# Mutational analysis of a nanobody against a STAS domain-containing protein

The target is a STAS domain-containing protein from Novosphingobium: MTIPIGTIANLSTAPDIREAILDELKIHSSIEIDCSSVVEADLTFLQILAAARKFAQRESKSISIVPAADPAVAGLIERAGLAGPISAICENLCATGATEQ

The starting nanobody, numbered sequentially along its chain, is: QVQLQESGGGLVQAGGSLRLSCAASRSVARIYTANWYRQPPGMQRELVATIVLPENIDYADSVKGRFTISRDRARNTVYLQMNSLKPEDTGVYYCNALIREEDRLEPEDYWGQGTQVTVSS

This is the structural model for those sequences.
């Protein structure tokens, strides 16, 4: 299942993106997020990617990302999906009582 | 099976307005992409407007500033507001959407049957 993301991934669009990812992970063991058209991404979108990867990992599922055409945007998304500031915050909260990733 | 049903077409004077609707025939899990196409008489079908998750919208140059695509997620309906209509906007308007149904694993592309829009001078 490939989830298309348009050119702008920010706070106003974040709830729809999060809901789409979670809904598809309920019924798929692997999904692809197509970021190839993304030219603007903010911290909220990056938080969603980090949380989704953590959730997928816990459920023995996988997420892949089609990188953005702009290398700077692609690098930002890739780094945030692995170890962004929000990922560190989520790990701290999870360490206090949640299942490890 | 999901079916898309367009409505709101008709005959209108140049400079007038119409609002097209495209509704799914049953509940869907999600509409990922929605498009409006039109086919002028004797011509090829052309893309008019598109909306992609989350809210990424694009228009053909010929309709920019006059047409507005939108959607109502709760009603599973996509709209095309057409203002300042011209005779060259005449044609059959088709809705197209990438939809995942509640009881399906994969999304599919669906097409409506079309609605006639006629703009008289």
């Amino acid at each position: 299942m490939t989830i298309p993301i348009g050119t702008i991934a920010n706070l106003s669009t974040a709830p729809d993106i999060r809901e789409a990812i979670l809904d598809e992970l309920k019924i798929h063991s692997s999904i692809e997020i197509d970021c190839s058209s993304v030219v603007e991404a903010d911290l909220t979108f990056l938080q969603i990617l980090a949380a989704a990867r953590k959730f997928a990992q816990r459920e023995s599922k996988s997420i892949s990302i089609v990188p953005a055409a702009d290398p700077a945007v692609a690098g930002l998304i890739e780094r945030a999906g692995l170890a962004g500031p929000i990922s560190a915050i989520c790990e701290n909260l999870c360490a206090t009582g949640a299942t490890e990733q | 099976q999901v079916q898309l049903q367009e409505s709101g077409g008709g005959l209108v004077q140049a400079g007038g307005s119409l609002r097209l609707s495209c509704a799914a025939s049953r509940s869907v899990a999600r509409i990922y992409t929605a498009n409006w196409y039109r086919q002028p008489p004797g011509m090829q079908r052309e893309l008019v407007a598109t909306i992609v998750l989350p809210e990424n919208i694009d228009y053909a140059d010929s309709v920019k500033g006059r047409f507005t695509i939108s959607r109502d997620r709760a009603r599973n309906t996509v709209y095309l507001q057409m203002n300042s209509l011209k005779p060259e906007d005449t044609g059959v308007y088709y809705c197209n959407a990438l939809i995942r149904e509640e009881d399906r694993l994969e999304p599919e592309d669906y097409w409506g049957q079309g609605t006639q829009v006629t703009v008289s001078s």

All structures and effects described here are computed rather than measured, with each outcome drawn from a comparison of predicted interfaces.

1. The first candidate, R30N, is less likely to bind than the starting design, by the model. In CDR1, Arg30 lies against the target's helical Glu19 and Ala20 and forms a salt bridge with Asp23. With asparagine, no reliable pose emerges, suggesting that this acidic patch needs a long, positive side chain. The starting design remains the incumbent, the best so far.

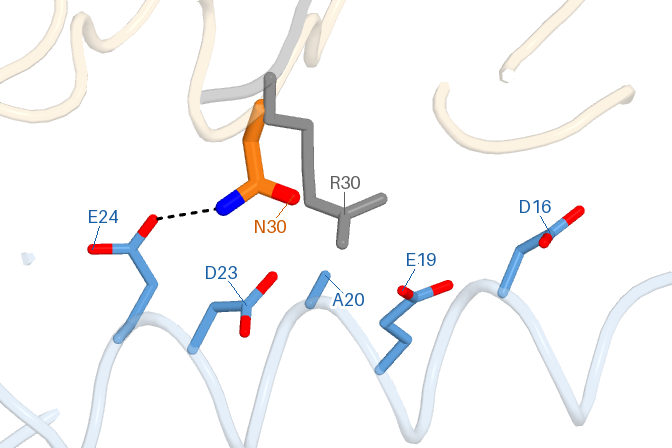
R30N near target Asp16, Glu19, Ala20, Asp23 and Glu24, with the old side chain gray, the new orange and target residues blue. These views use one predicted model apiece and draw its polar contacts as dashes; some don't hold up in repeat predictions, and the text doesn't count them.

2. R100L+R104G, in CDR3, is expected to reduce affinity and is set aside. Arg100 rests on the target's Glu24 and Ile27 and pairs with the Glu24 carboxylate, whereas Arg104 only grazes Ile27. The candidate cannot be placed confidently. Losing the salt bridge is a plausible cause, though the mutations are not separated.

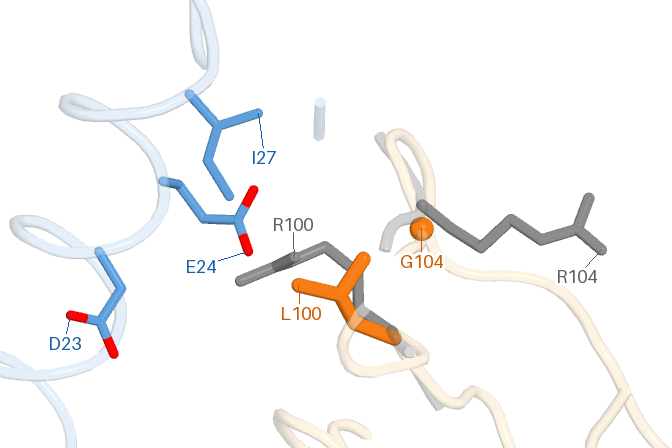
R100L+R104G near target Asp23, Glu24 and Ile27.

3. With P54F, the nanobody is far more likely to bind, by the model. Pro54 in CDR2 sits against the target's Thr13 and Ile17; phenylalanine lies against Asp16 instead, and the binder's Asn56 gains a hydrogen bond to the target's Ile5 backbone. A larger surface and a backbone freed from proline may together let the loop settle better. This candidate becomes the incumbent.

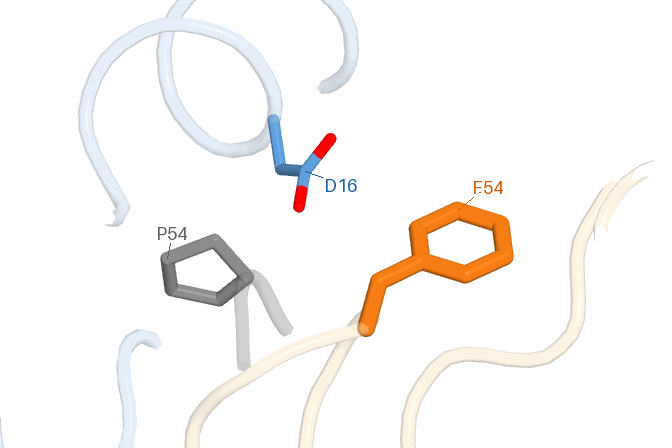
P54F beside target Asp16, with the old binder laid onto the new pose.

4. L105H+E106L is expected to reduce affinity sharply. In CDR3, Leu105 touches the target's Ile27 and His28 and makes a backbone hydrogen bond to His28. Histidine keeps the His28 contacts but loses Ile27. Glu106 hardly reaches target Met1 and His28, while leucine settles against Met1. These modest differences do not explain so large a decline, and neither mutation is kept.

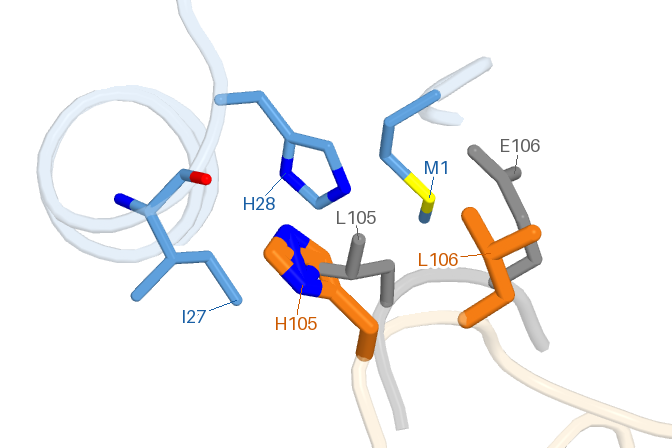
L105H+E106L near target Met1, Ile27 and His28.

5. P107D leaves the nanobody much less likely to bind, by the model, and is dropped. Both proline and aspartate at this CDR3 position contact the target's Met1. Placing a charge against a nonpolar side chain may be costly, as may losing proline's restraint on the loop.

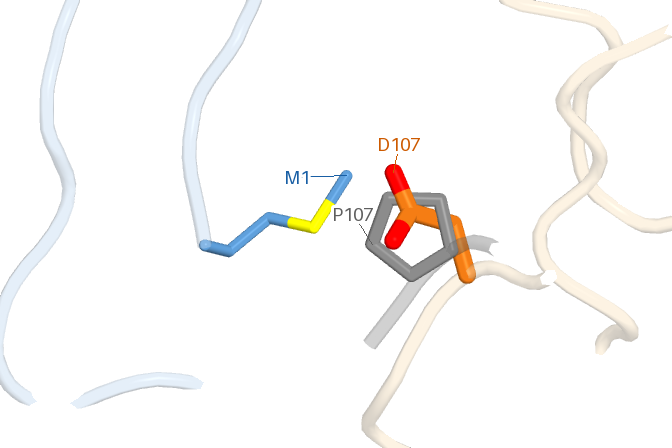
P107D beside target Met1.

6. For D58E+I99L, expected affinity is essentially unchanged. Asp58 in CDR2 has no persistent target contact, but the longer glutamate reaches the target's Thr7 and hydrogen-bonds to it. Neither residue at CDR3 position 99 steadily engages the target. Meanwhile, the binder's Arg100 and Leu105 lose their packing against Glu24 and His28, respectively, perhaps offsetting the gain. The incumbent stands.

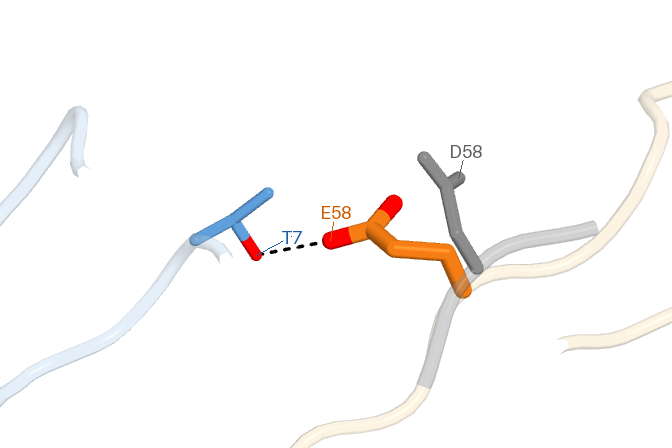
D58E beside target Thr7.

7. E55R+L105T is about as likely to bind as the incumbent, by the model. In CDR2, Glu55 places a negative charge near the target's Asp16, and arginine turns that repulsion into a salt bridge. Thr105 retains the backbone bond to target His28 but gives up leucine's packing on Ile27 and His28. The effects may cancel, and the pair is not adopted.

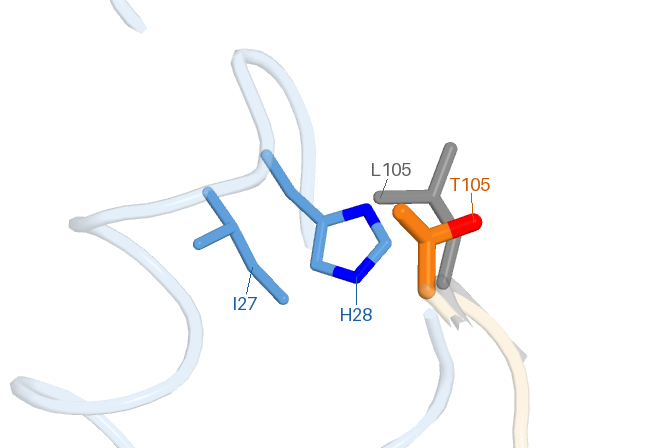
L105T near target Ile27 and His28.

8. A reduction in affinity is expected from F54L+L105I, so the incumbent is retained. Leu54 still lies against the target's Asp16, though with a smaller, nonaromatic side chain. Ile105 preserves the His28 contacts but leaves Ile27, which the binder's Arg100 now touches. Either replacement could fit less closely than the original.

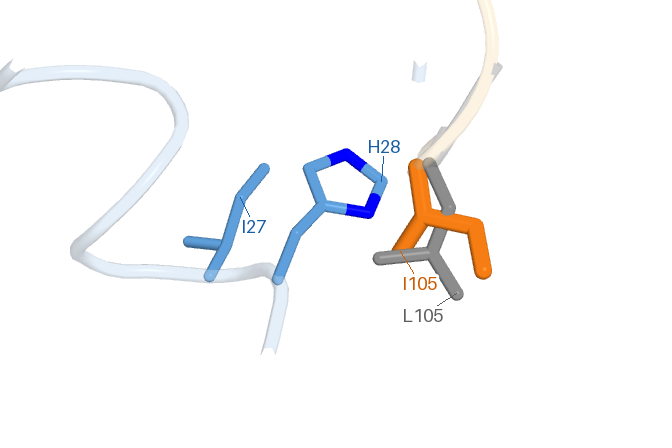
L105I near target Ile27 and His28.

9. T33I+E55R is expected to enhance affinity and becomes the incumbent. Thr33 in CDR1 scarcely meets the target's Pro4, whereas isoleucine packs against its nonpolar ring. Arg55 only brushes target Ser12, Thr13 and Asp16 here, but it removes the negative charge beside Asp16. Better packing and relief of repulsion may both contribute.

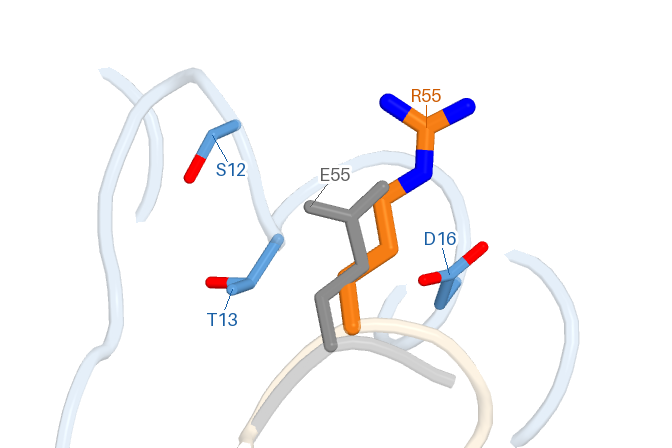
E55R near target Ser12, Thr13 and Asp16.

10. By the model, L53T+D58W is far less likely to bind, and it is discarded. Leu53 in CDR2 rests on the target's Asp16 and Ile17, while the smaller threonine barely reaches Asp16. Asp58 hydrogen-bonds to target Thr7 in the current incumbent, but tryptophan finds no stable contact. A new bond from the binder's Asn56 to Thr7 apparently cannot compensate.

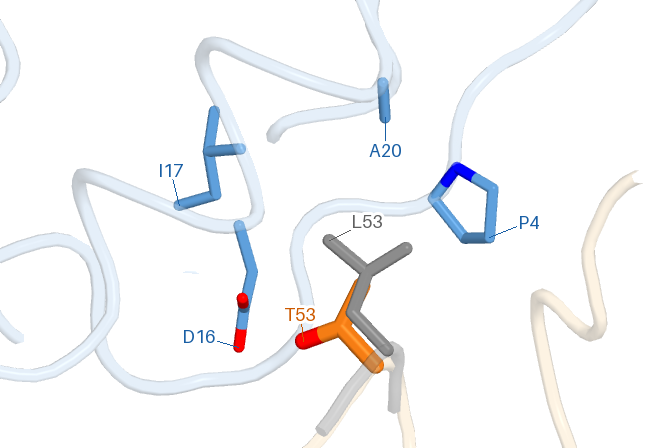
L53T near target Pro4, Asp16, Ile17 and Ala20.

11. Y32F+R100H is expected to reduce affinity greatly. Tyr32 in CDR1 nestles among the target's Met1, Ile3, Pro4 and Glu24 and hydrogen-bonds to Glu24. Phenylalanine lacks the hydroxyl, and the shorter, mostly neutral histidine is a poor substitute in Arg100's salt bridge to the same glutamate. No dependable pose results, perhaps because Glu24 loses both partners. The pair is rejected.

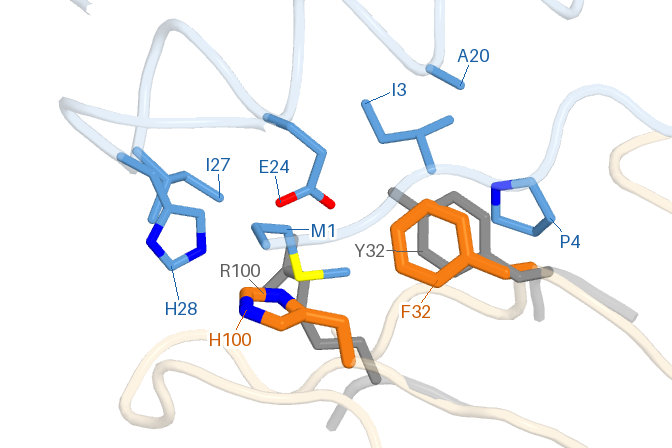
Y32F+R100H near target Met1, Ile3, Pro4, Ala20, Glu24, Ile27 and His28.

12. The candidate N56W+R100I is much less likely to bind, by the model, and is not retained. Asn56 hydrogen-bonds to the target backbone at Ile5, Thr7 and Ile8 and fits against Gly6 and Ile8. Bulky tryptophan is unlikely to reproduce this network, and isoleucine cannot replace Arg100's salt bridge to Glu24. Either loss could explain why the pose becomes uncertain.

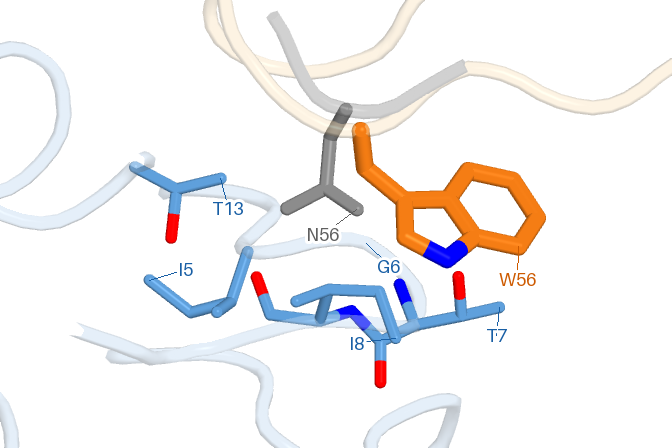
N56W near target Ile5, Gly6, Thr7, Ile8 and Thr13, with the variant laid onto the earlier design's pose.

13. A large drop in affinity is expected for Y32N+V52I, which also lacks a convincing pose. Asparagine removes the ring that covers the target's Met1, Ile3 and Pro4. In CDR2, Val52 fits against target Pro4, Ile5 and Gly6, where isoleucine may be too large. Their shares of the decline are unknown, and the incumbent stays.

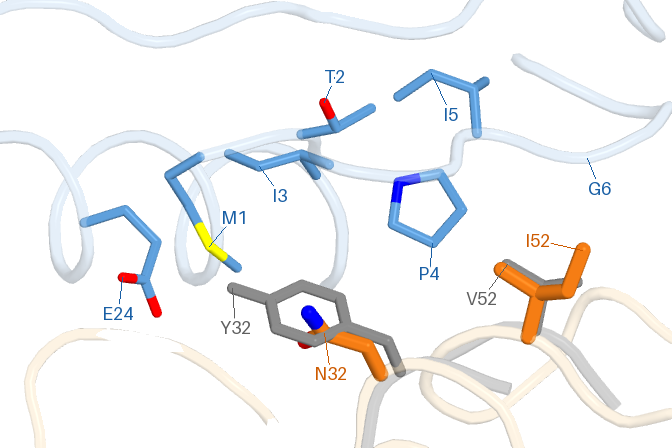
Y32N+V52I near target Met1, Thr2, Ile3, Pro4, Ile5, Gly6 and Glu24.

14. Y32F+D58N is more likely to bind, by the model, and is carried forward. Phe32 keeps tyrosine's packing on the target's Met1, Ile3, Pro4 and Glu24 without the hydrogen bond, and Asn58 maintains the bond to Thr7. The contacts do not explain the gain, although removing a negative charge may suit this acidic target. The hydroxyl appears dispensable while Arg100 is present, which implicates R100H, alone or in combination, in candidate 11.

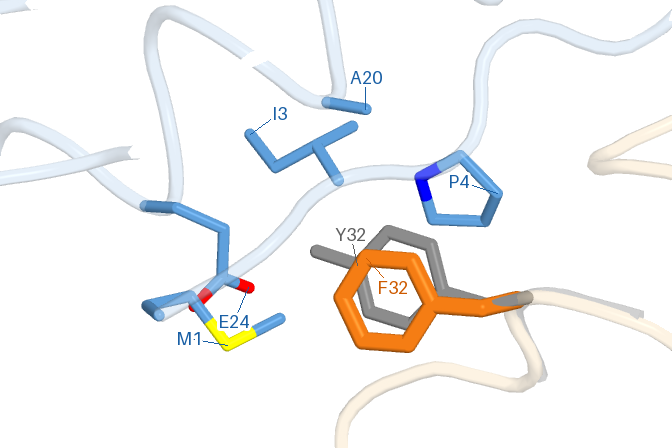
Y32F near target Met1, Ile3, Pro4, Ala20 and Glu24.

15. R55L+N58D is expected to reduce affinity and is not adopted. In this incumbent, Arg55 forms a salt bridge and a backbone hydrogen bond with the target's Asp16; leucine merely rests against Thr13 and Asp16. Asp58 hardly touches Thr7, losing asparagine's bond. The binder's Phe54 gains a backbone bond, and framework Arg73 a salt bridge, to Asp16, but Arg30 loses its bridge to Glu19. The rearrangement seems insufficient to cover the losses.

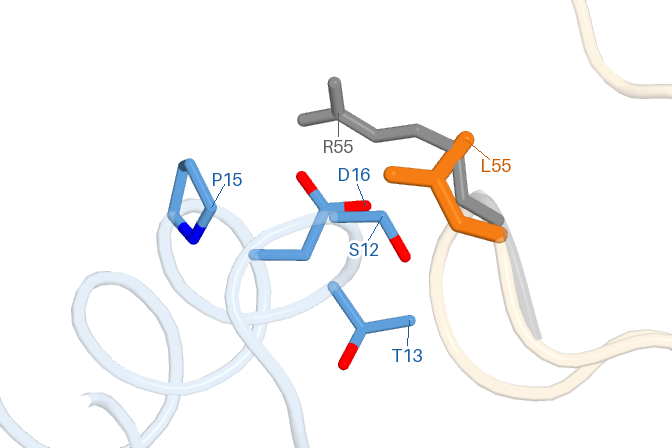
R55L near target Ser12, Thr13, Pro15 and Asp16.

16. L53I makes the nanobody far less likely to bind, by the model, and is rejected. Leu53 now contacts the target's Asp16, Ile17 and Ala20. Isoleucine misses Ala20, and the binder's Asn56 loses its bond to the Thr7 backbone. Since the two side chains are isomers, shape is the likely cause: branching nearer the backbone, as threonine also does, may shorten the reach and disturb CDR2.

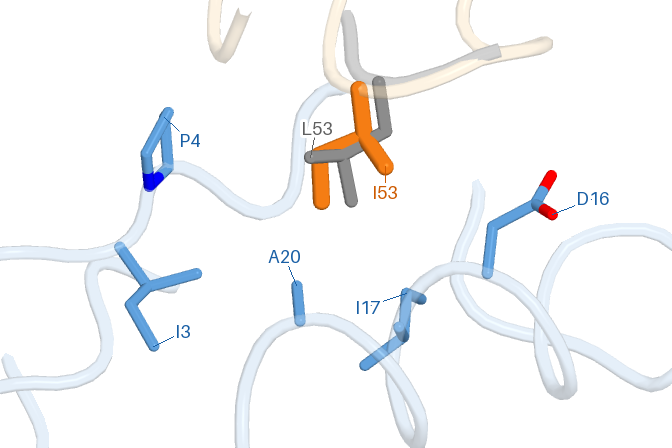
L53I near target Ile3, Pro4, Asp16, Ile17 and Ala20.

The best design is candidate 14, carrying Y32F+T33I+P54F+E55R+D58N. Its interface is confidently predicted, and it is far more likely to bind than the starting nanobody, by the model.

Its sequence is: QVQLQESGGGLVQAGGSLRLSCAASRSVARIFIANWYRQPPGMQRELVATIVLFRNINYADSVKGRFTISRDRARNTVYLQMNSLKPEDTGVYYCNALIREEDRLEPEDYWGQGTQVTVSS

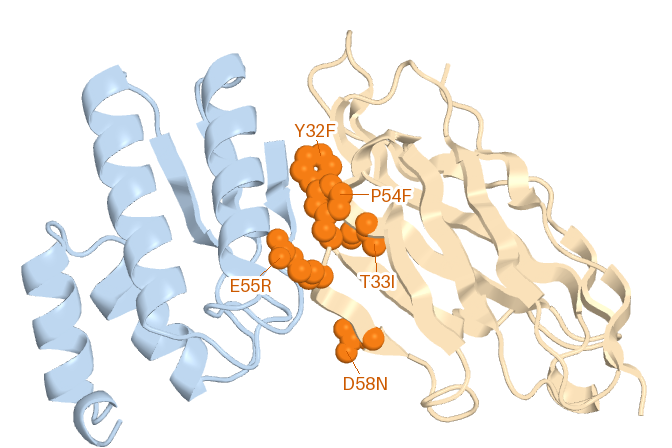
The whole final complex, with the target pale blue, the binder pale orange and side chains that differ from the start as orange spheres.

The predictions favor positive side chains along the target's acidic helix: Arg55 at Asp16, Arg30 at Glu19 and Asp23, Arg73 at Glu19, and Arg100 at Glu24. The target's N-terminal strand suits nonpolar partners, namely an aromatic ring at binder position 32, Ile33, Val52 and Pro107. In CDR2, the model prefers Leu53 against the helix and Phe54 over Asp16, with the small amides Asn56 and Asn58 bonding to the target loop from Ile5 to Ile8. Leu105 holds the edge at target His28.

Single mutations argue most directly against asparagine at binder position 30, proline at 54, isoleucine at 53 and aspartate at 107. Paired mutations suggest, less certainly, avoiding the loss of Arg100 or the ring at 32, bulky residues at 56 or 58, and a negative charge beside the target's Asp16.